# Editing an antibody against FlgN

An aspartate lies at the edge of a hydrophobic patch on the helices of our target, the flagellar biosynthesis protein FlgN from Idiomarina. The binder is an antibody Fv modelled against this site. Every structure and outcome here comes from computation, with nothing measured in an experiment.

Target sequence: MSATATPVPELLQQLADSLDALAVSQQQELQAIVERQHARVAELAEQKAQQLAEVSELDAALREHPESNLLQDDEQLAAQVADIKQQLAAVKHQSAVNERVVQSTLNSIEQLKQTILSSARKDSLTYNAKGKIR

Starting design: VH: QVELVQSGAEVKKPGESLKISCKGSGYTFTDYDIGWVRQAPGKGLEWMGIILLKNGGIRYSPSFQGQVTISADKSISTAYLQWSSLKASDTAMYYCARIVGEPSSYYFDYWGQGTLVTVSS VL: DIALTQPASVSGSPGQSITISCTGTSSDVIDFDSVSWYQQHPGKAPKLMIYEVSKRPSGVSNRFSGSKSGNTASLTISGLQAEDEADYYCSSAEFLTGHIVFGGGTKLTVL

The two are predicted to dock like this:
């Protein structure tokens, strides 16, 4: 039994922190892919899976929270929700970028560099391809 | 067997109040959430809101915030949807549905039969 | 705001397979695994056909299957029968807020 439910603002901060950690892992993964560090790519994939599980648990806790109406009704918390939605969109975009770099088979440095540069300039792309992560 | 039984059809005039009901049976009422869904004639499904019966939390769709009131009486396993002042545009079929809420999963596994509300001069 | 886009109509002949798509927007916050599908015959309440992308409730024919790729979920109906003629809605929940959204619906005609 939890002694008390974690306050909504604290859950939002934990979620933002988890998304930041995930974004860092995605940047490290992209670098490892480009440098052909296969063992590190596998290690980062496991780390990302754990981070996504944490994000999912925090999202569920917010959705079931007794004071979840604050996400809609409190002006400051609604602004934080908007910021977190942008973080998630960036994570989804980076996941699509990383997947495209892997799919290109890394058969040339120049092609890989252009893919990375193009994708960084188009950071509004959605998180949709093989990004079904639990 | 799980069943959601809604109150009967209503014919109302603009400006009148209305409260419709949805009674759950065949399960522990407070173990699940109840959602309300509107369907205007010939139109699709619109989510109106949800009441979280374990803790009493209520969430409204932005389109319906301030337009309706969702409530429940746990002692008689009944959820309610009410208007303080009906408009002709409230003419629609209204469904209640039981929501199964799991982490990362929300779906409507059992639906009431619907309550037709007709609002006309 | 999140939105789910479905084709307005699809058609097929008895015995054929058809697929109905449900696509979220690029910045939407659809829960990664929470897509569900509902069948509605005229004058009837909706009925749950698929939940959590691909799971079937007890009593739903295995002719109905669901899948997801990226931001698009699909409902596939194999061995079409006349009784499959109905409206089909996808649904999902917005990340964080738990706001539930339905697609616009797809009318399936069996010719």
């Amino acid at each position: 039994m939890s002694a008390t439910a974690t306050p909504v603002p604290e859950l939002l901060q934990q979620l933002a922190d988890s998304l930041d950690a995930l974004a860092v892992s995605q940047q490290q993964e992209l670098q490892a892919i480009v440098e052909r560090q296969h063992a590190r790519v596998a290690e980062l994939a496991e780390q990302k899976a754990q981070q996504l599980a944490e994000v999912s648990e925090l999202d569920a806790a917010l959705r079931e929270h007794p004071e979840s109406n604050l996400l809609q009704d409190d002006e400051q918390l609604a602004a934080q929700v908007a910021d977190i939605k942008q973080q998630l969109a960036a994570v989804k975009h980076q996941s699509a970028v990383n997947e495209r770099v892997v799919q290109s088979t890394l058969n040339s440095i120049e092609q890989l560099k252009q893919t990375i540069l193009s994708s960084a300039r188009k950071d509004s792309l959605t998180y949709n391809a093989k990004g079904k992560i639990r | 067997q799980v069943e959601l039984v809604q109150s009967g059809a209503e014919v109302k005039k603009p400006g009148e109040s209305l409260k419709i009901s949805c009674k759950g049976s065949g399960y522990t009422f407070t173990d699940y959430d109840i959602g309300w869904v509107r369907q205007a004639p010939g139109k699709g499904l619109e989510w109106m809101g949800i009441i979280l019966l374990k803790n009493g939390g209520i969430r409204y769709s932005p389109s319906f915030q301030g337009q309706v009131t969702i409530s429940a009486d746990k002692s008689i396993s009944t959820a309610y949807l009410q208007w303080s002042s009906l408009k002709a545009s409230d003419t629609a079929m209204y469904y209640c549905a039981r929501i199964v809420g799991e982490p990362s999963s929300y779906y409507f596994d059992y639906w009431g039969q619907g309550t037709l509300v007709t609002v006309s001069s | 705001d999140i939105a789910l886009t479905q084709p307005a109509s699809v058609s097929g002949s008895p015995g054929q397979s058809i697929t109905i798509s449900c696509t979220g927007t690029s910045s939407d916050v659809i829960d990664f695994d929470s897509v569900s599908w509902y069948q509605q015959h005229p004058g009837k309440a909706p009925k749950l056909m698929i939940y959590e992308v691909s799971k079937r409730p007890s009593g739903v024919s295995n002719r109905f299957s669901g899948s997801k790729s990226g931001n698009t979920a699909s409902l596939t109906i194999s061995g079409l029968q006349a009784e499959d003629e109905a409206d089909y809605y996808c649904s999902s929940a917005e990340f964080l807020t738990g706001h539930i959204v339905f697609g616009g619906g797809t009318k399936l005609t069996v010719l």

HC and LC mark the binder's heavy- and light-chain residues; unmarked residues belong to the target. Numbering runs sequentially along each chain.

## Round 1: HC P103R

HC Pro103, in CDR-H3, rests against Ala60. Is the arginine variant predicted to be the better binder?

Yes, it is predicted better and becomes the working design. The long, positive side chain reaches Glu57, forming a salt bridge that probably explains the gain.

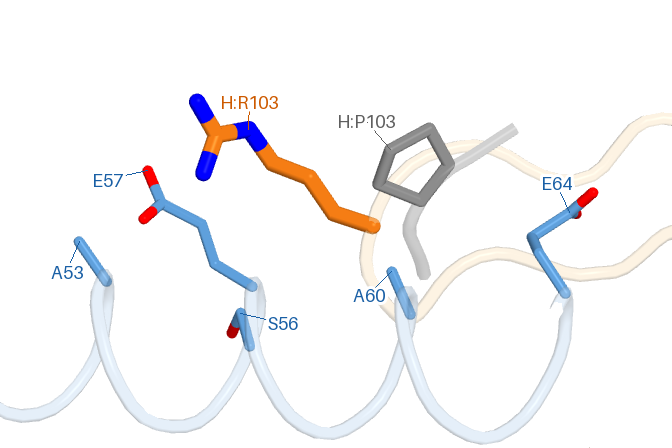
HC P103R, old side chain gray and new orange, with target Glu57, Ala60 and Glu64 in blue. Throughout, dashed lines are the polar contacts of just the one model drawn; a bond that most other predictions lack is treated as absent in the text.

## Round 2: HC D33N and LC T97I

HC Asp33, in CDR-H1, sits near the likewise negative Glu64. LC Thr97, in CDR-L3, grazes Val81 and Lys85. Do these edits compromise predicted binding?

They don't; they strengthen it, and both are kept. HC Asn33 hydrogen-bonds to Glu64, while LC Ile97 nestles against Leu71, Gln72 and Val81. Relieved repulsion, fuller packing or both could be responsible.

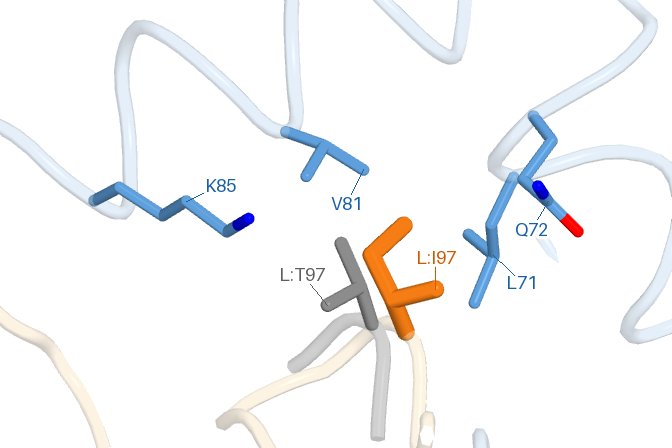
LC T97I with target Leu71, Gln72, Val81 and Lys85.

## Round 3: HC L52F/R103F and LC I30V

HC Leu52, in CDR-H2, leans on Glu64, and HC Arg103 pairs with Glu57. LC Ile30, in CDR-L1, has no lasting contact. Do these edits improve or worsen modelled binding?

They worsen it greatly and are dropped. No reliable pose emerges. Phenylalanine cannot keep the salt bridge, and the rings may crowd the interface, but no edit is isolated.

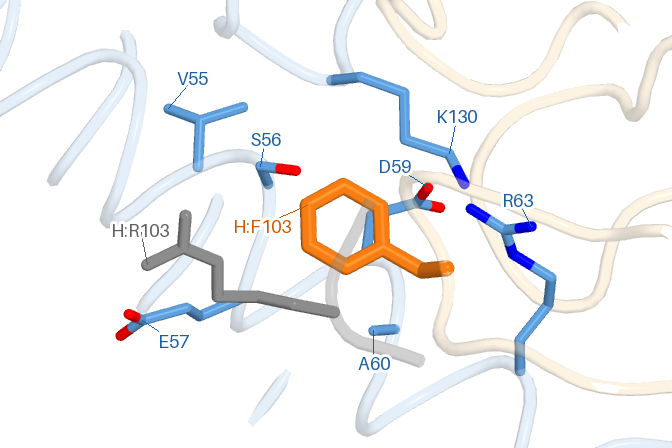
HC R103F, overlaid on the earlier pose, with target Ser56, Glu57 and Ala60.

## Round 4: HC Y106F and LC F95Y

HC Tyr106, in CDR-H3, touches Arg63 and hydrogen-bonds to Glu64. LC Phe95, in CDR-L3, lies among Leu15, Val55, Asp59, Ile84 and Leu88. Is this pair an upgrade?

No, it is a large predicted downgrade and is discarded. The antibody's placement becomes uncertain. Removing a bonded hydroxyl could hurt, as could adding one in mostly nonpolar surroundings.

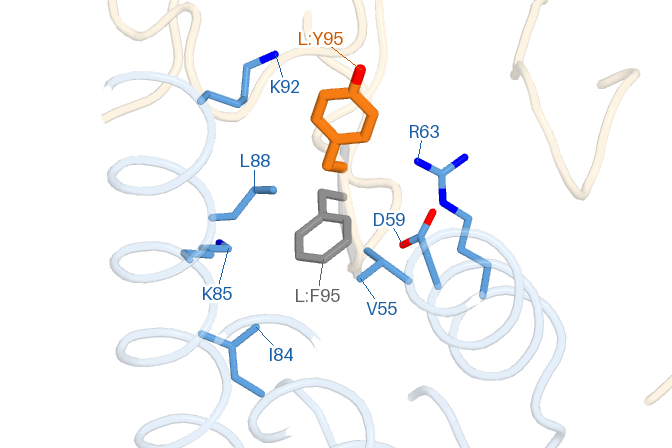
LC F95Y with target Val55, Asp59, Ile84 and Leu88.

## Round 5: LC F95I

Only LC Phe95, the ring in the hydrophobic patch, changes here. Is the isoleucine variant predicted to bind better?

No, it is predicted worse, so phenylalanine stays. Isoleucine retains only Leu88, and the HC Asn33 hydrogen bond disappears. Being hydrophobic seems insufficient without the ring's reach.

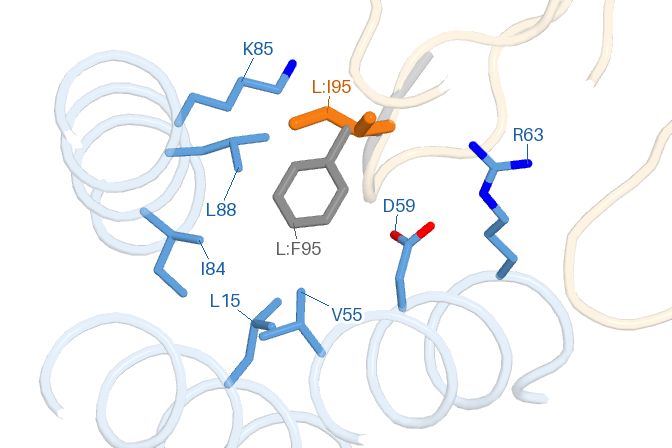
LC F95I with target Leu15, Val55, Ile84 and Leu88.

## Round 6: LC F95P

Proline replaces the same ring, which spans the patch around Leu15 and Leu88. Does this compromise predicted binding?

Yes, it does, and the edit is dropped. Proline touches just Leu88, the antibody shifts, and heavy-chain hydrogen bonds to Glu64 and Ser68 vanish. Its small size and constrained backbone may both contribute.

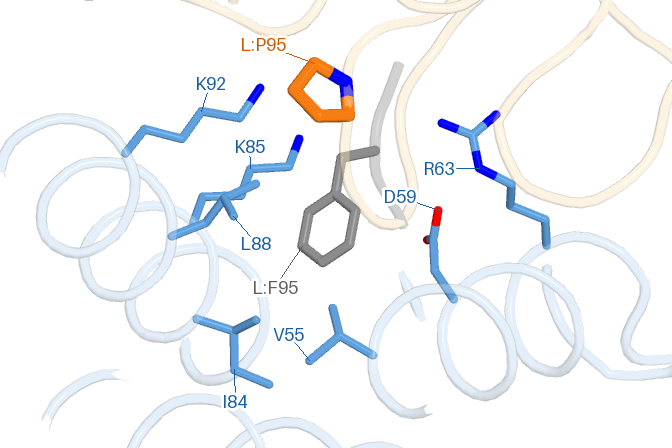
LC F95P with target Val55, Asp59, Ile84 and Leu88.

## Round 7: LC V29I/I30G/F95P

LC Val29, in CDR-L1, contacts Lys85 and Leu88, LC Ile30 has no regular partner, and LC Phe95 covers the patch. Does this combination improve or worsen expected binding?

It worsens it sharply, leaving no dependable pose, and the working design stands. Proline was already unfavorable alone; its companions may disturb CDR-L1 too.

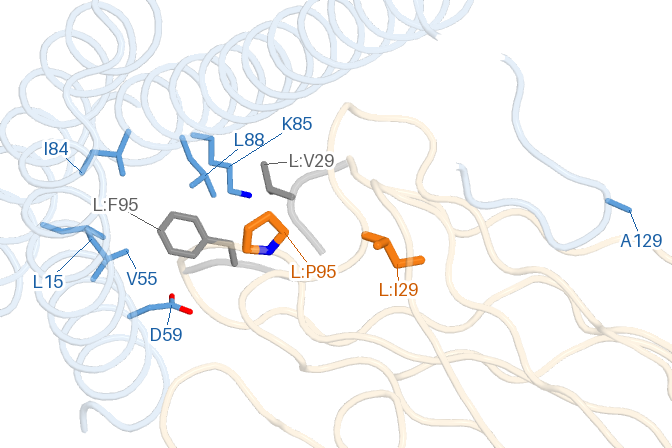
LC V29I/F95P with target Leu15, Lys85 and Leu88.

## Round 8: HC N33R/R103P and LC I30G

HC Asn33 bonds to Glu64 and HC Arg103 to Glu57, while LC Ile30 lacks a stable contact. Is this set an upgrade?

No, it is a steep predicted downgrade and is set aside. The complex cannot be modelled confidently. Arginine might complement Glu64's charge yet be too long for HC position 33, and restoring proline undoes an earlier gain.

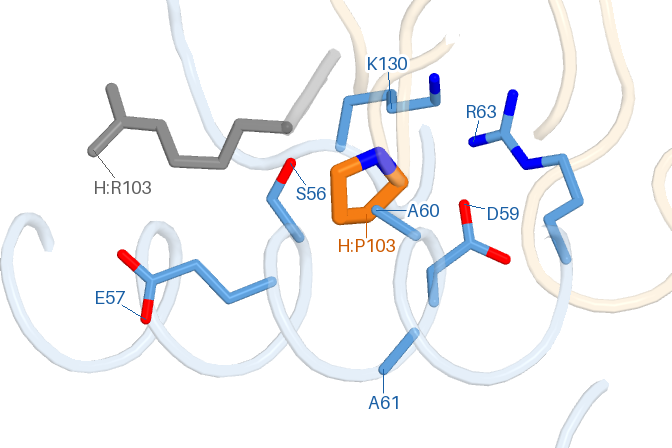
HC R103P, overlaid on the earlier pose, with target Glu57 and Ala60.

## Round 9: HC L52E and LC I30G/I97T

HC Leu52 meets Glu64, LC Ile30 has no consistent partner, and LC Ile97 contacts Leu71, Gln72 and Val81. Is this variant predicted to be the better binder?

No, it is predicted far worse, without a trustworthy pose, and nothing is kept. Glutamate may repel Glu64, threonine offers less nonpolar surface, and glycine may loosen its loop.

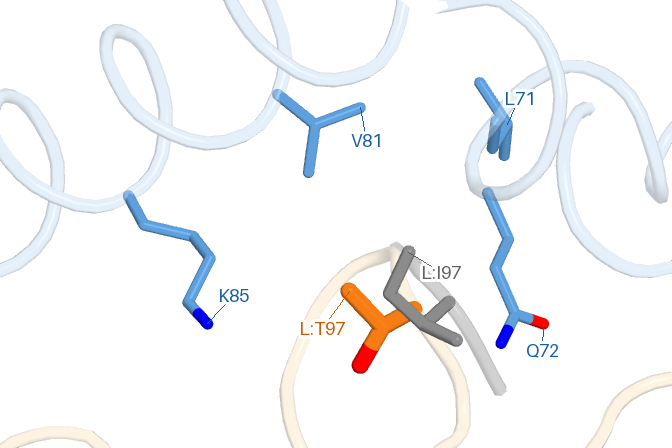
LC I97T with target Leu71, Gln72 and Val81.

## Round 10: HC G57S and LC I30L/A93D

HC Gly57, in CDR-H2, brushes Pro66, and LC Ala93, in CDR-L3, scarcely reaches Arg63. LC Ile30 makes no persistent contact. Do these edits compromise predicted binding?

They don't; they strengthen it greatly and join the working design. HC Ser57 hydrogen-bonds to Pro66's backbone, LC Asp93 forms a salt bridge with Arg63, and LC Leu30 still lacks a regular partner. Elsewhere, HC Ser104 gains a hydrogen bond to Asp59, and LC Ser27 engages Ala89 and Lys92, though some other packing is lost. The new polar pairings plausibly drive the gain, but the credit cannot be divided.

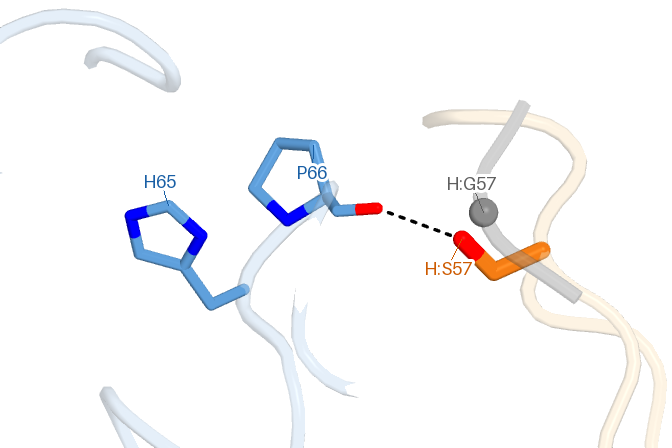
HC G57S with target His65 and Pro66.

## Round 11: HC R103G and LC S27A/F32N

HC Arg103 now only skims Ser56 and Ala60. In CDR-L1, LC Ser27 touches Ala89 and bonds to Lys92 through its backbone, while LC Phe32 covers Val55 and Ser56. Do smaller side chains improve or worsen computed binding?

They worsen it substantially and are not kept. Both edited light-chain positions lose their hold, and HC Gly103 hardly meets Ala60. Lost CDR-L1 packing is a likely contributor.

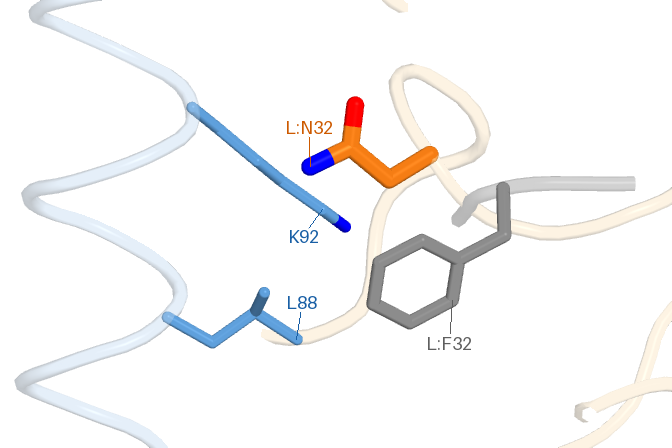
LC F32N, with the old binder overlaid on the new pose, and target Leu88 and Lys92.

## Round 12: HC S104T and LC F32H

HC Ser104, in CDR-H3, sits against Asp59 and hydrogen-bonds to it. LC Phe32 rests on Val55 and Ser56. Is this pair an upgrade?

No, it is a large predicted downgrade, and both edits go. Threonine loses Asp59 and merely grazes Arg63; histidine just brushes Ser56 and Asp59. The added methyl may misdirect the hydroxyl, and the more polar ring may pack poorly.

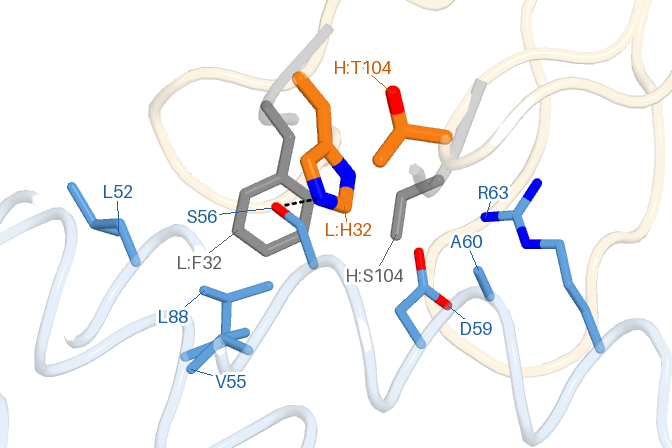
HC S104T and LC F32H with target Val55, Ser56, Asp59 and Arg63.

## Round 13: LC I97F

In the working design, LC Ile97 lies against Gln72 and Val81. Is the phenylalanine variant predicted to bind better?

No, it is predicted much worse, so isoleucine remains. The ring reaches Leu12, Leu15, Val81, Ile84 and Lys85, and its backbone bonds to Asp59. These contacts alone do not explain the loss. However, the antibody shifts, separating HC Ser57 from its bond with Pro66 and HC Arg59 from its bond with Ser68. Although other bonds form, accommodating the ring probably spoils the wider fit.

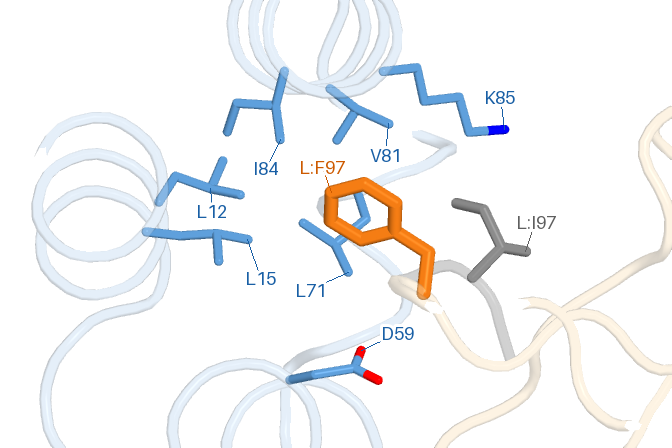
LC I97F with target Leu12, Leu15, Val81 and Ile84.

## Round 14: HC S104Y and LC L96R

HC Ser104 bonds to Asp59. So does the backbone of LC Leu96, in CDR-L3, whose side chain sits among Leu15, Leu62, Val81 and Ile84. Do these edits compromise predicted binding?

Yes, severely, and neither is retained. No convincing pose results. Burying a charge among nonpolar residues is probably costly, and tyrosine may overfill the serine's space.

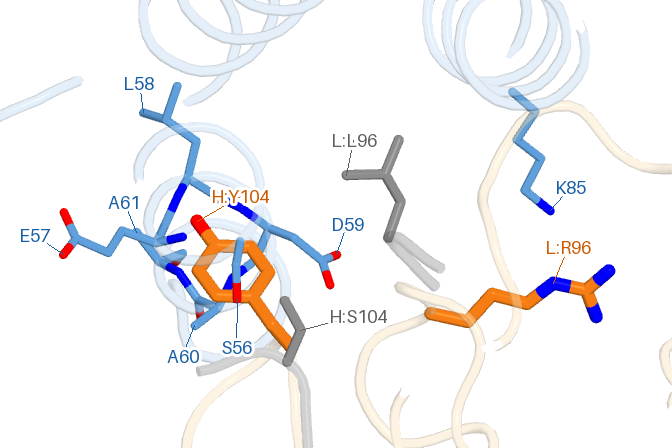
HC S104Y and LC L96R, overlaid on the earlier pose, with target Ser56, Asp59 and Lys85.

## Round 15: HC S104T/Y106F

HC Ser104 hydrogen-bonds to Asp59, while HC Tyr106 lies along Arg63 and Glu64, bonding to the latter. Do these edits improve or worsen modelled binding?

They worsen it greatly, so the working design stands. Threonine only skims Ser56 and Arg63, and phenylalanine keeps Arg63 but loses Glu64. The salt bridge from LC Asp28 to Lys85 also disappears. Lost hydrogen bonds are a likely cause, though neither edit is tested alone.

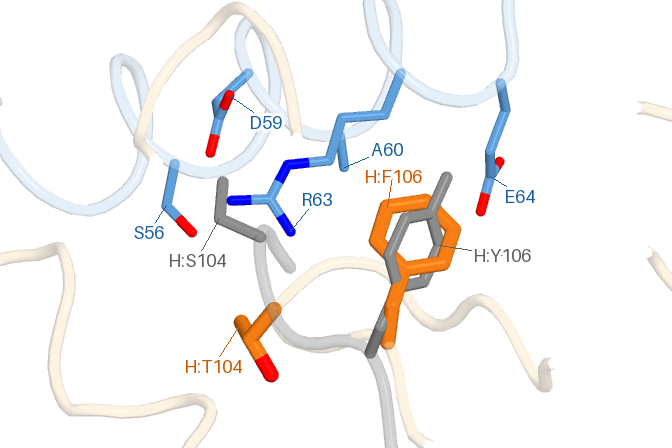
HC S104T/Y106F with target Asp59, Arg63 and Glu64.

## The resulting design

The best design comes from round 10 and carries HC D33N/G57S/P103R and LC I30L/A93D/T97I. It is predicted to bind far better than the start, with a confidently modelled interface.

Final design: VH: QVELVQSGAEVKKPGESLKISCKGSGYTFTDYNIGWVRQAPGKGLEWMGIILLKNGSIRYSPSFQGQVTISADKSISTAYLQWSSLKASDTAMYYCARIVGERSSYYFDYWGQGTLVTVSS VL: DIALTQPASVSGSPGQSITISCTGTSSDVLDFDSVSWYQQHPGKAPKLMIYEVSKRPSGVSNRFSGSKSGNTASLTISGLQAEDEADYYCSSDEFLIGHIVFGGGTKLTVL

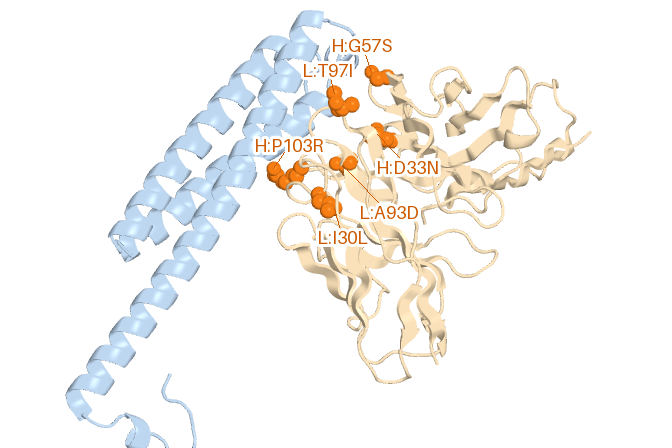
The whole complex, target pale blue and binder pale orange, with side chains that differ from the start as orange spheres.

## What this target wants

The predictions favor a hydrophobic CDR-L3 tip: LC Phe95 and LC Leu96 on the patch around Leu15 and Ile84, with LC Ile97 beside Val81. Single edits give the clearest evidence, favoring phenylalanine over isoleucine or proline at LC 95, but isoleucine over phenylalanine at LC 97.

Around that core, combined edits suggest matched polar partners: HC Ser104 for Asp59, HC Asn33 and HC Tyr106 for Glu64, LC Asp93 for Arg63, and HC Ser57 for Pro66's backbone. Acidic light-chain residues meet Lys85 and Lys92, and LC Phe32 adds packing. Arginine is favored over proline at HC 103, although its salt bridge is absent from the final model.

The predictions argue against putting charge into the hydrophobic patch, placing acids beside Glu64, or disturbing the hydroxyls that meet Asp59 and Glu64. They also disfavor extra bulk that gains local contact while displacing the rest of the interface.